# Fitting a minibinder to a flavodoxin-like domain

An arginine sits on a loop of the target, a flavodoxin-like domain-containing protein from Actinomycetota, in a site that mixes positive charges with methionines and phenylalanines. Facing it is an 89-residue minibinder. All structures and binding outcomes here are computed predictions, and none comes from an experiment.

Target sequence: MKGLVVYYSKYGNGKIIAEAIASGLRETGHDIAVSDVGEKDTGPDFDFIVVGSPTRAGRMMGSVKRFIGRELKQAAWKGKKFIAFGTGFRPKGSGKFDQMGAKSAEKVYDAIRKAGLEPMMEAQKFFVKDMQGPLEEGEQERAVELGRSVGRLIRTG

Starting binder: MKMEFLFADINEEVLKNVRDAVRKYLPIFEEARRRGEDIDVQFDGNYRAGGRTYLIMVDKDADDPDKAWLGVADKNEGREIAVIKLTLN

Modelled complex:
């Protein structure tokens, strides 16, 4: 299948995750384009999309939200499958601020679903030691394995 | 400009440091907006006080051109500790 991975990343965490997911998908035989949200690679002929955002103030980046609203609401995307991911702090307690960490994942998920696409899975959270990097240990490898798992599933269907 | 602060349960010293960090970076946001620059790209910054480092993160609201959001993280604790909603006009 042919997939698009779109992300925003200022400090590199999200780019590492996006490229890792793409690597796992390619390993299972899929043709994957990876694009920063600002590059506007709008090739019309993708079978599915992966979208990721860092978390700021418990929110997804405005640039990612605008991409979803402009591009993914177009008729060519209706009914296509998606994966949503977010980067941020791991929850360290039960308080509101302790839970704000990778909450962009859920925001991205909700926005794409409202745009008329269908989720492959629940929103995916990837955890950082710091917003300016690095990722927590094992998170890049977990993103590669996510790509492999998805790629195996969609190859048979 | 209007600011609405939300804080985690933090002590007075940390609260003071957060307010000081926002005060340091707010004029930079105001100047960039006056020039017509995209504040999303230019205004994350580190602030050091009391043996702690804070990251101030900025994002323009996707739906309302007159709003922006600041997140403040305590880099030593790896958590967000404040959210500031800015109304820019």
């Amino acid at each position: 299948m042919k997939g698009l991975v779109v992300y925003y990343s200022k400090y590199g965490n999200g780019k590492i995750i996006a490229e890792a997911i793409a690597s796992g998908l390619r390993e299972t035989g899929h043709d994957i384009a990876v694009s920063d949200v600002g590059e506007k690679d709008t090739g019309p002929d993708f079978d599915f999309i992966v979208v990721g955002s860092p978390t700021r103030a418990g929110r997804m980046m405005g640039s990612v939200k605008r991409f979803i609203g402009r591009e993914l609401k177009q008729a060519a995307w209706k009914g296509k499958k998606f994966i949503a991911f977010g980067t941020g702090f791991r929850p360290k307690g039960s308080g509101k601020f302790d839970q704000m960490g990778a909450k962009s994942a859920e925001k991205v998920y909700d926005a794409i679903r409202k745009a008329g696409l269908e989720p492959m899975m629940e929103a995916q959270k990837f955890f950082v030691k710091d917003m300016q990097g690095p990722l927590e240990e094992g998170e890049q490898e977990r993103a590669v394995e996510l790509g492999r798992s998805v790629g195996r599933l969609i190859r048979t269907g | 400009m209007k600011m609405e602060f939300l804080f985690a349960d933090i002590n007075e010293e940390v609260l003071k440091n957060v307010r000081d960090a926002v005060r340091k970076y707010l004029p930079i946001f105001e100047e960039a907006r006056r020039r017509g620059e995209d504040i999303d790209v230019q205004f994350d910054g580190n602030y050091r006080a009391g043996g702690r480092t804070y990251l101030i993160m900025v994002d323009k609201d996707a739906d309302d051109p007159d709003k922006a959001w600041l997140g403040v993280a305590d880099k030593n604790e790896g958590r967000e500790i404040a959210v500031i909603k800015l109304t820019l006009n």

That arginine is target R56, which begins in a salt bridge with binder D44. The binder meets the site through its strands and loops. Each round mutates the reference, meaning the best design so far, and is judged against it.

## The charged rim and the binder's helix

Round 1 combines D40E, L55F and R79S, and predicted affinity falls sharply. In the reference, loop residue D40 pairs with target R66, L55 on strand 3 rests against target M131 and Q132, and R79 on strand 5 pairs with target D98. The mutant cannot be placed reliably on the target. Added bulk or a lost charge pair could be responsible, but the mutations cannot be separated, and all are dropped.

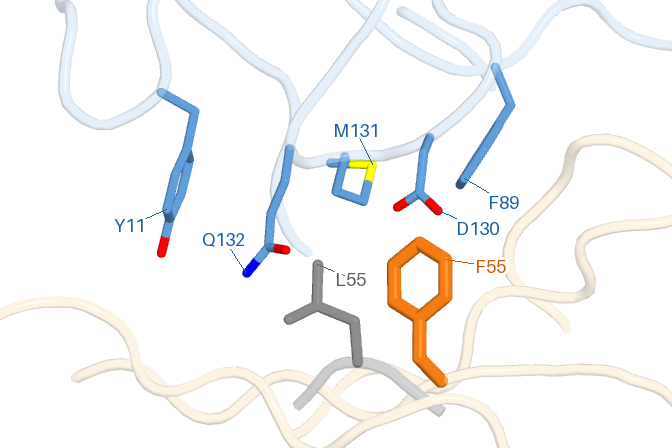
L55F, with the old side chain in gray, the new one in orange, and target Y11, F89, D130, M131 and Q132 in blue. Dashes in these pictures mark polar contacts in a single prediction; a bond that most other predictions lack is treated as absent in the text.

Round 2 makes E13D in helix 1, and predicted affinity is essentially unchanged. Neither acid keeps in contact with the target, so shortening the side chain has little to disturb. The reference keeps E13.

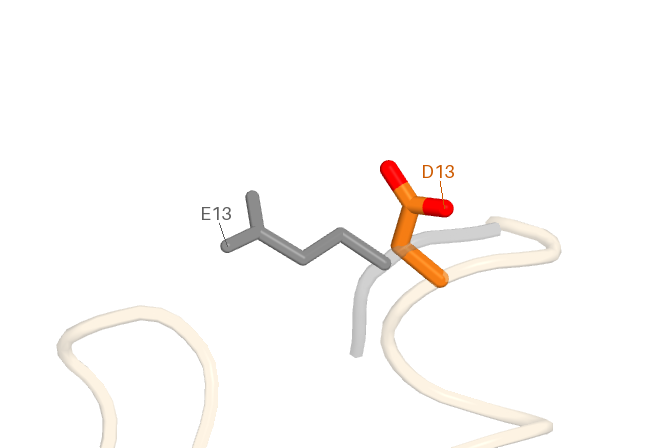
E13D, with no target residue near enough to draw.

Round 3 pairs A8G with D59A and is predicted to bind far worse. A8 on strand 1 had leaned on target F97, while D59 on strand 3 had met target M61 and hydrogen-bonded to the backbone of target G62. Neither replacement holds a contact, and binder D44 loses its salt bridge to target R56. Trimming either side chain could explain the loss, and glycine may also loosen the strand. The pair is discarded.

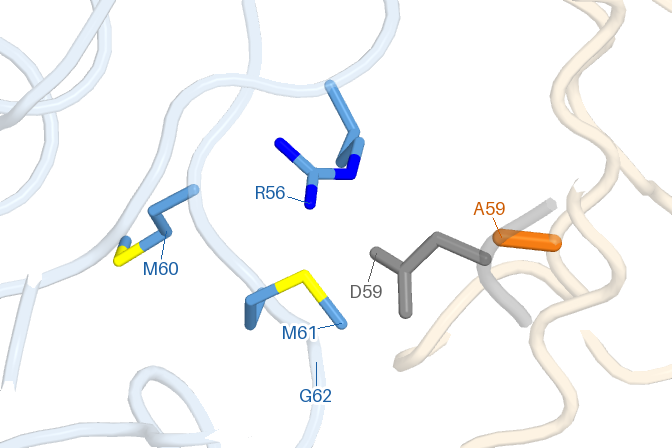
D59A beside target R56, M60, M61 and G62.

## The strands and neighboring positions

Round 4 introduces V58I and A73V, and predicted affinity rises. On strand 4, valine keeps alanine's contact with target F89 and offers the ring more nonpolar surface. On strand 3, position 58 gives up a backbone hydrogen bond to target R56, but neighboring D59 gains a salt bridge to that arginine. Either effect might outweigh the contacts lost elsewhere. Both mutations enter the reference.

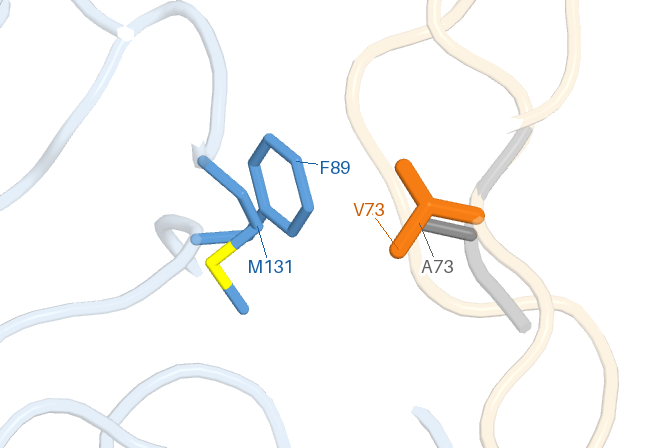
A73V with target F89 and M131.

Round 5 makes Q42S on strand 2, which is predicted to stabilize the complex. Glutamine had hydrogen-bonded to target Y8 and K10, whereas serine only grazes the surface. Nearby, binder D38 replaces D40 as the partner of target R66, and binder I39 settles against target G62 and S63. The smaller side chain may let this loop seat better, a trade that can be worth losing hydrogen bonds for. S42 is carried forward.

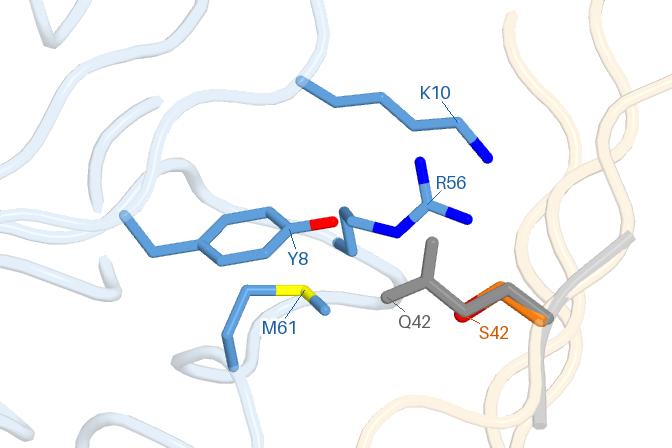
Q42S among target Y8, K10, R56 and M61.

Round 6 tries K16R in helix 1, and the design is predicted to bind about as well as before. The charge is conserved and neither side chain engages the target steadily. K16 stays.

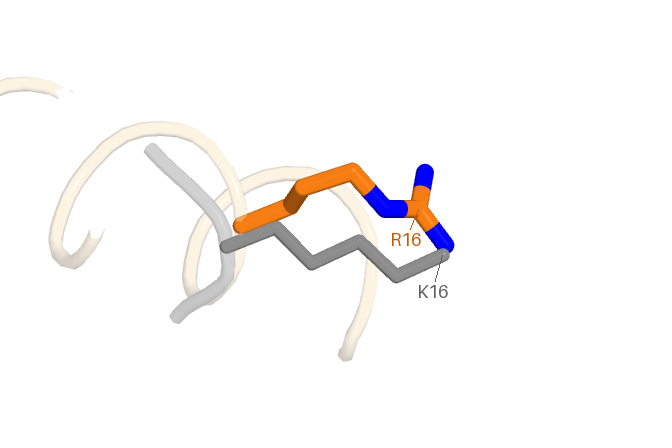
K16R, with no target residue within drawing distance.

## The loops along the target's helix

Round 7 brings together I39Y, D40G and L55I, and is predicted to bind worse. I39 had lain against target G62, S63 and R66, and D40 had touched target M61 and hydrogen-bonded to target S63. Tyrosine and glycine keep none of this, although I55 reaches target M131 as well as Q132. Release of the loop is a plausible cause, and the reference stands.

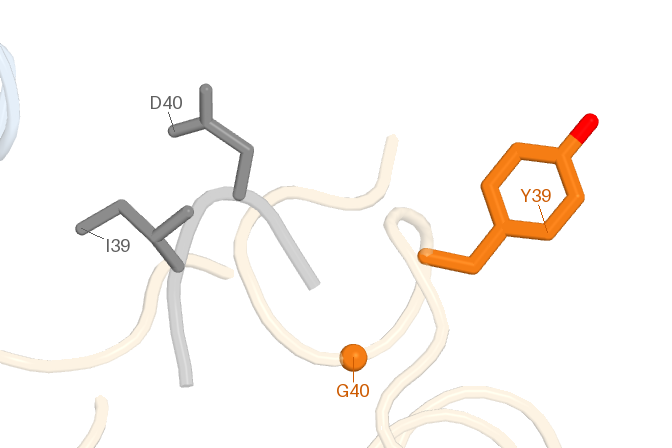
D40G and I39Y, with the old binder overlaid on the new pose and no target residue close enough to draw.

Round 8 tests N46T, I58E and A62E, which together are predicted to destabilize the complex greatly. Positions 46 and 58 remain marginal contacts, and E62 still meets target G62 but lacks alanine's backbone hydrogen bond to target R66. Binder D38 and I39 also lose contacts with that helix. None of the mutations is kept: adding acids near a basic surface is evidently not enough, perhaps because these form no salt bridge.

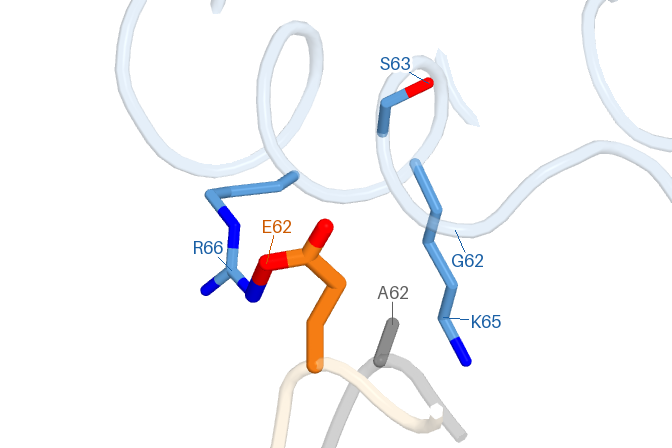
A62E next to target G62, S63, K65 and R66.

Round 9 applies A62L, D63A and E80R, and predicted affinity drops steeply. No dependable arrangement of the complex emerges. The mutations remove the acid at 63 that paired with target K65, enlarge its neighbor, and reverse the charge at 80, where glutamate had hydrogen-bonded to the backbone of target A57 and G58. A more positive binder plausibly suits this basic site poorly. The set is rejected.

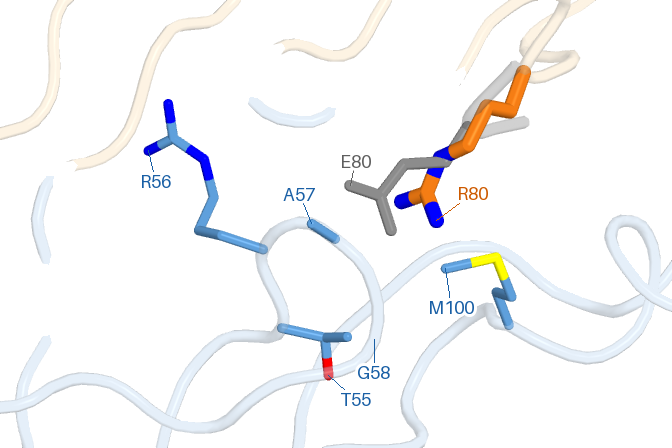
E80R near target T55, R56, A57, G58 and M100.

## The sheet facing target K10, R56 and A57

Round 10 changes only V83D, on strand 5, and the design is predicted to bind far worse. Aspartate still touches target A57, as valine did, but binder E80 no longer nestles against that alanine and more distant salt bridges disappear. The likely cost is stripping water from a charge to press it against a nonpolar patch. V83 remains.

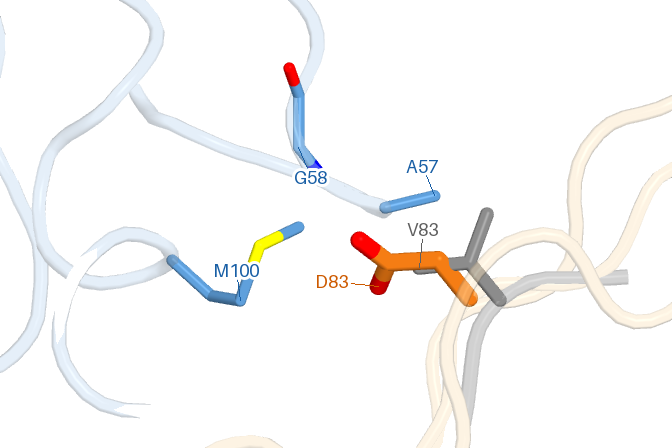
V83D with target A57, G58 and M100.

Round 11 makes F43L on strand 2, with a large fall in predicted affinity. Phenylalanine only brushes target R56 and leucine only brushes target K10, so direct contacts do not explain it. Binder I39 and D40 lose contacts, suggesting that the ring may support their loop from within the binder. F43 is retained.

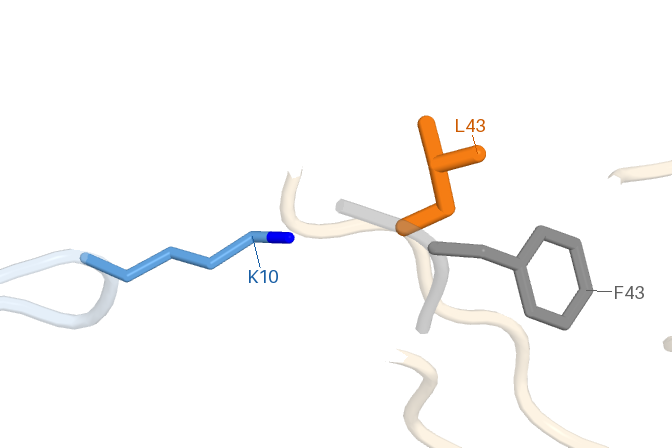
F43L beside target K10.

Round 12 combines F7E, D9M and D44Y and is predicted to destabilize the complex severely. F7 had rested on target F97, and D9 had no lasting partner. D44 had formed salt bridges with target K10 and R56 and a hydrogen bond with target Y11. The mutant has no trustworthy docked structure. Losing either the aromatic contact or the acid could account for that, and the reference is unchanged.

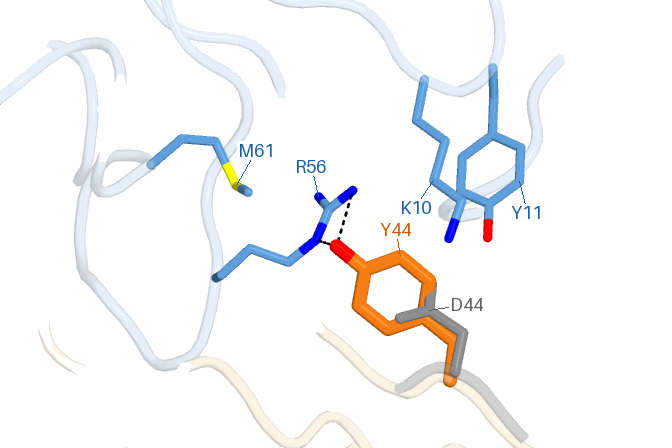
D44Y among target K10, Y11, R56 and M61.

## Between target R56 and the nonpolar patches

Round 13 pairs V73A with G78F, and predicted binding is much worse. Back at alanine, position 73 scarcely reaches target F89, while the new phenylalanine on strand 5 leans on it. Binder D38, I39 and D44 lose contacts, so the bulky ring may shift the sheet. This does not isolate the value of V73, and both mutations are dropped.

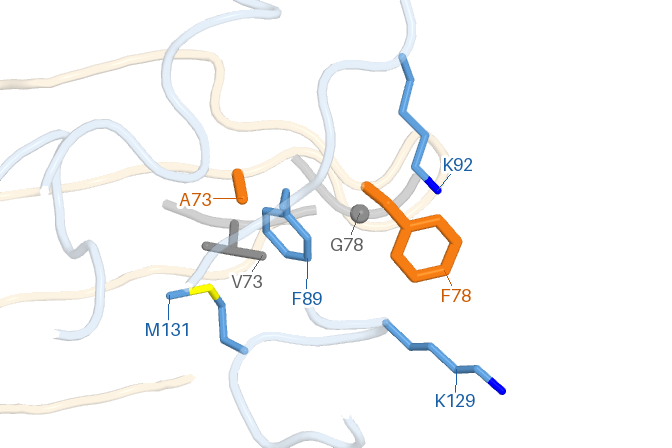
G78F and V73A with target F89, K92, K129 and M131.

Round 14 makes D44S alone, and predicted affinity falls a long way. Serine hydrogen-bonds to target R56, but loses aspartate's salt bridges to target K10 and R56 and its hydrogen bond to target Y11. Polarity alone seems a poor substitute for a negative charge between these basic side chains. D44 stays.

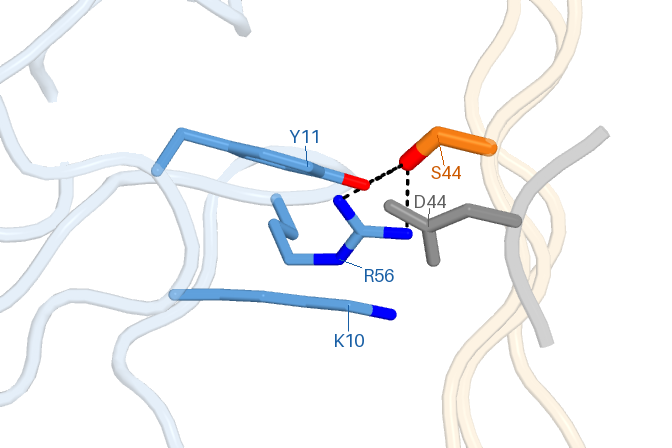
D44S facing target K10, Y11 and R56.

Round 15 tries M57S on strand 3, which is predicted to bind far worse. Methionine lies against target R56, whereas serine hardly reaches it, and binder I39 and D40 lose contacts too. Arginine has a hydrocarbon stem and a flat face as well as a charge, and a long nonpolar neighbor probably helps hold it in place. M57 is kept.

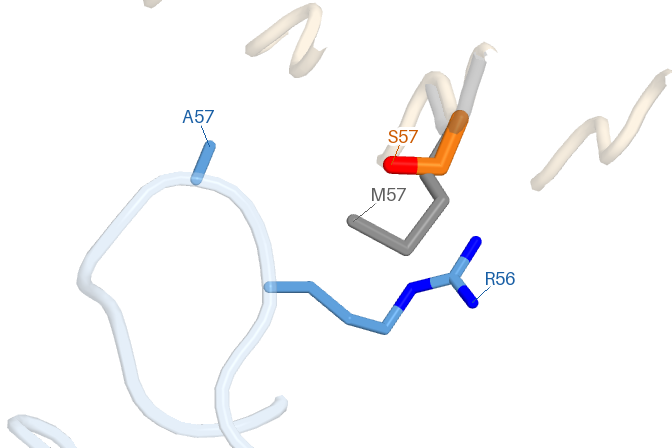
M57S next to target R56 and A57.

Round 16 joins K75S with E80I, and the complex is predicted to be much less stable. Loop residue K75 had paired with target D130 and hydrogen-bonded to target Q132, while E80 had bonded to the target backbone at A57 and G58. Serine lacks the charge and isoleucine the polar group for those roles. With no reliable placement of the mutant, the blame cannot be divided, and neither change is adopted.

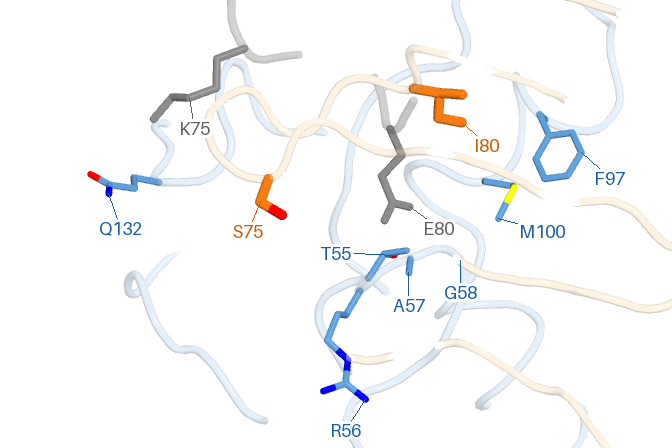
E80I and K75S with target residues including A57, G58, M100 and Q132.

Round 17 makes V73Y, and predicted affinity declines sharply. Tyrosine touches target F89 as valine does, but binder E80 loses its hold on target A57, and binder D38 parts from target R66. The larger side chain may prop the surfaces apart. V73 remains.

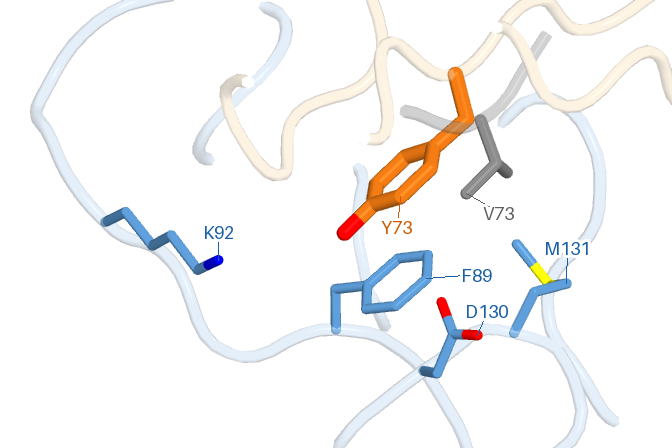
V73Y among target F89, K92, D130 and M131.

Round 18 combines I39E, G78A and E80V, and the design is predicted to bind better. A78 rests on target F89, which glycine had only skimmed. V80 trades glutamate's hydrogen bonds to the target backbone for contact with target M100, while E39 gives up isoleucine's packing and just grazes target R66. A closer nonpolar fit along strand 5 is a reasonable explanation, though no single mutation can take the credit. All three are carried forward.

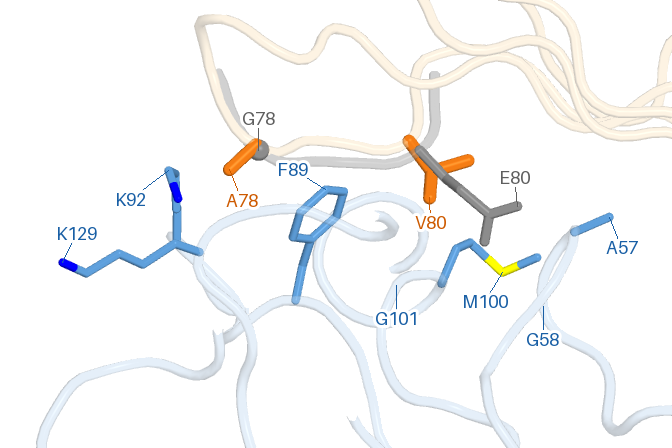
E80V and G78A with target residues including A57, G58, F89, K92 and M100.

## The whole interface

The best design comes from round 18. It carries I39E, Q42S, V58I, A73V, G78A and E80V, has a confidently modelled interface, and is predicted to bind far better than the start.

Final binder: MKMEFLFADINEEVLKNVRDAVRKYLPIFEEARRRGEDEDVSFDGNYRAGGRTYLIMIDKDADDPDKAWLGVVDKNEARVIAVIKLTLN

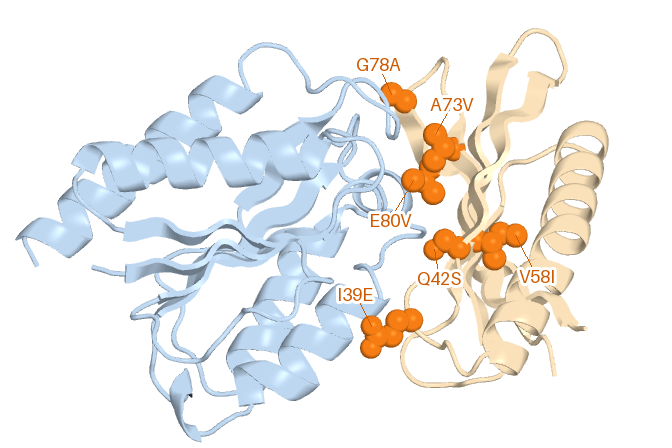
The final complex, with the target in pale blue, the binder in pale orange and side chains that differ from the start as orange spheres.

The predictions favor acids placed where they can pair with the target's basic residues. Binder D44 bridges target K10 and R56, with binder M57 and D59 also holding that arginine. Binder D61 and D63 meet target R59 and K65, binder D40 hydrogen-bonds to target S63, and binder K75 supplies the opposite charge for target D130. Of these, D44 and M57 have the support of single mutations.

Elsewhere they favor modest nonpolar side chains: V73 and A78 against target F89, and V80 and V83 against target M100. Aromatic F7 covers target F97. On strand 2, a small S42 is preferred to glutamine, and F43 to leucine despite its slight direct contact.

They disfavor an acid at binder position 83, a bulky ring at 73, and serine at 44 or 57. Less certainly, since those mutations came in groups, they also argue against a large side chain at 78 and against removing the acids at 40, 59 and 63.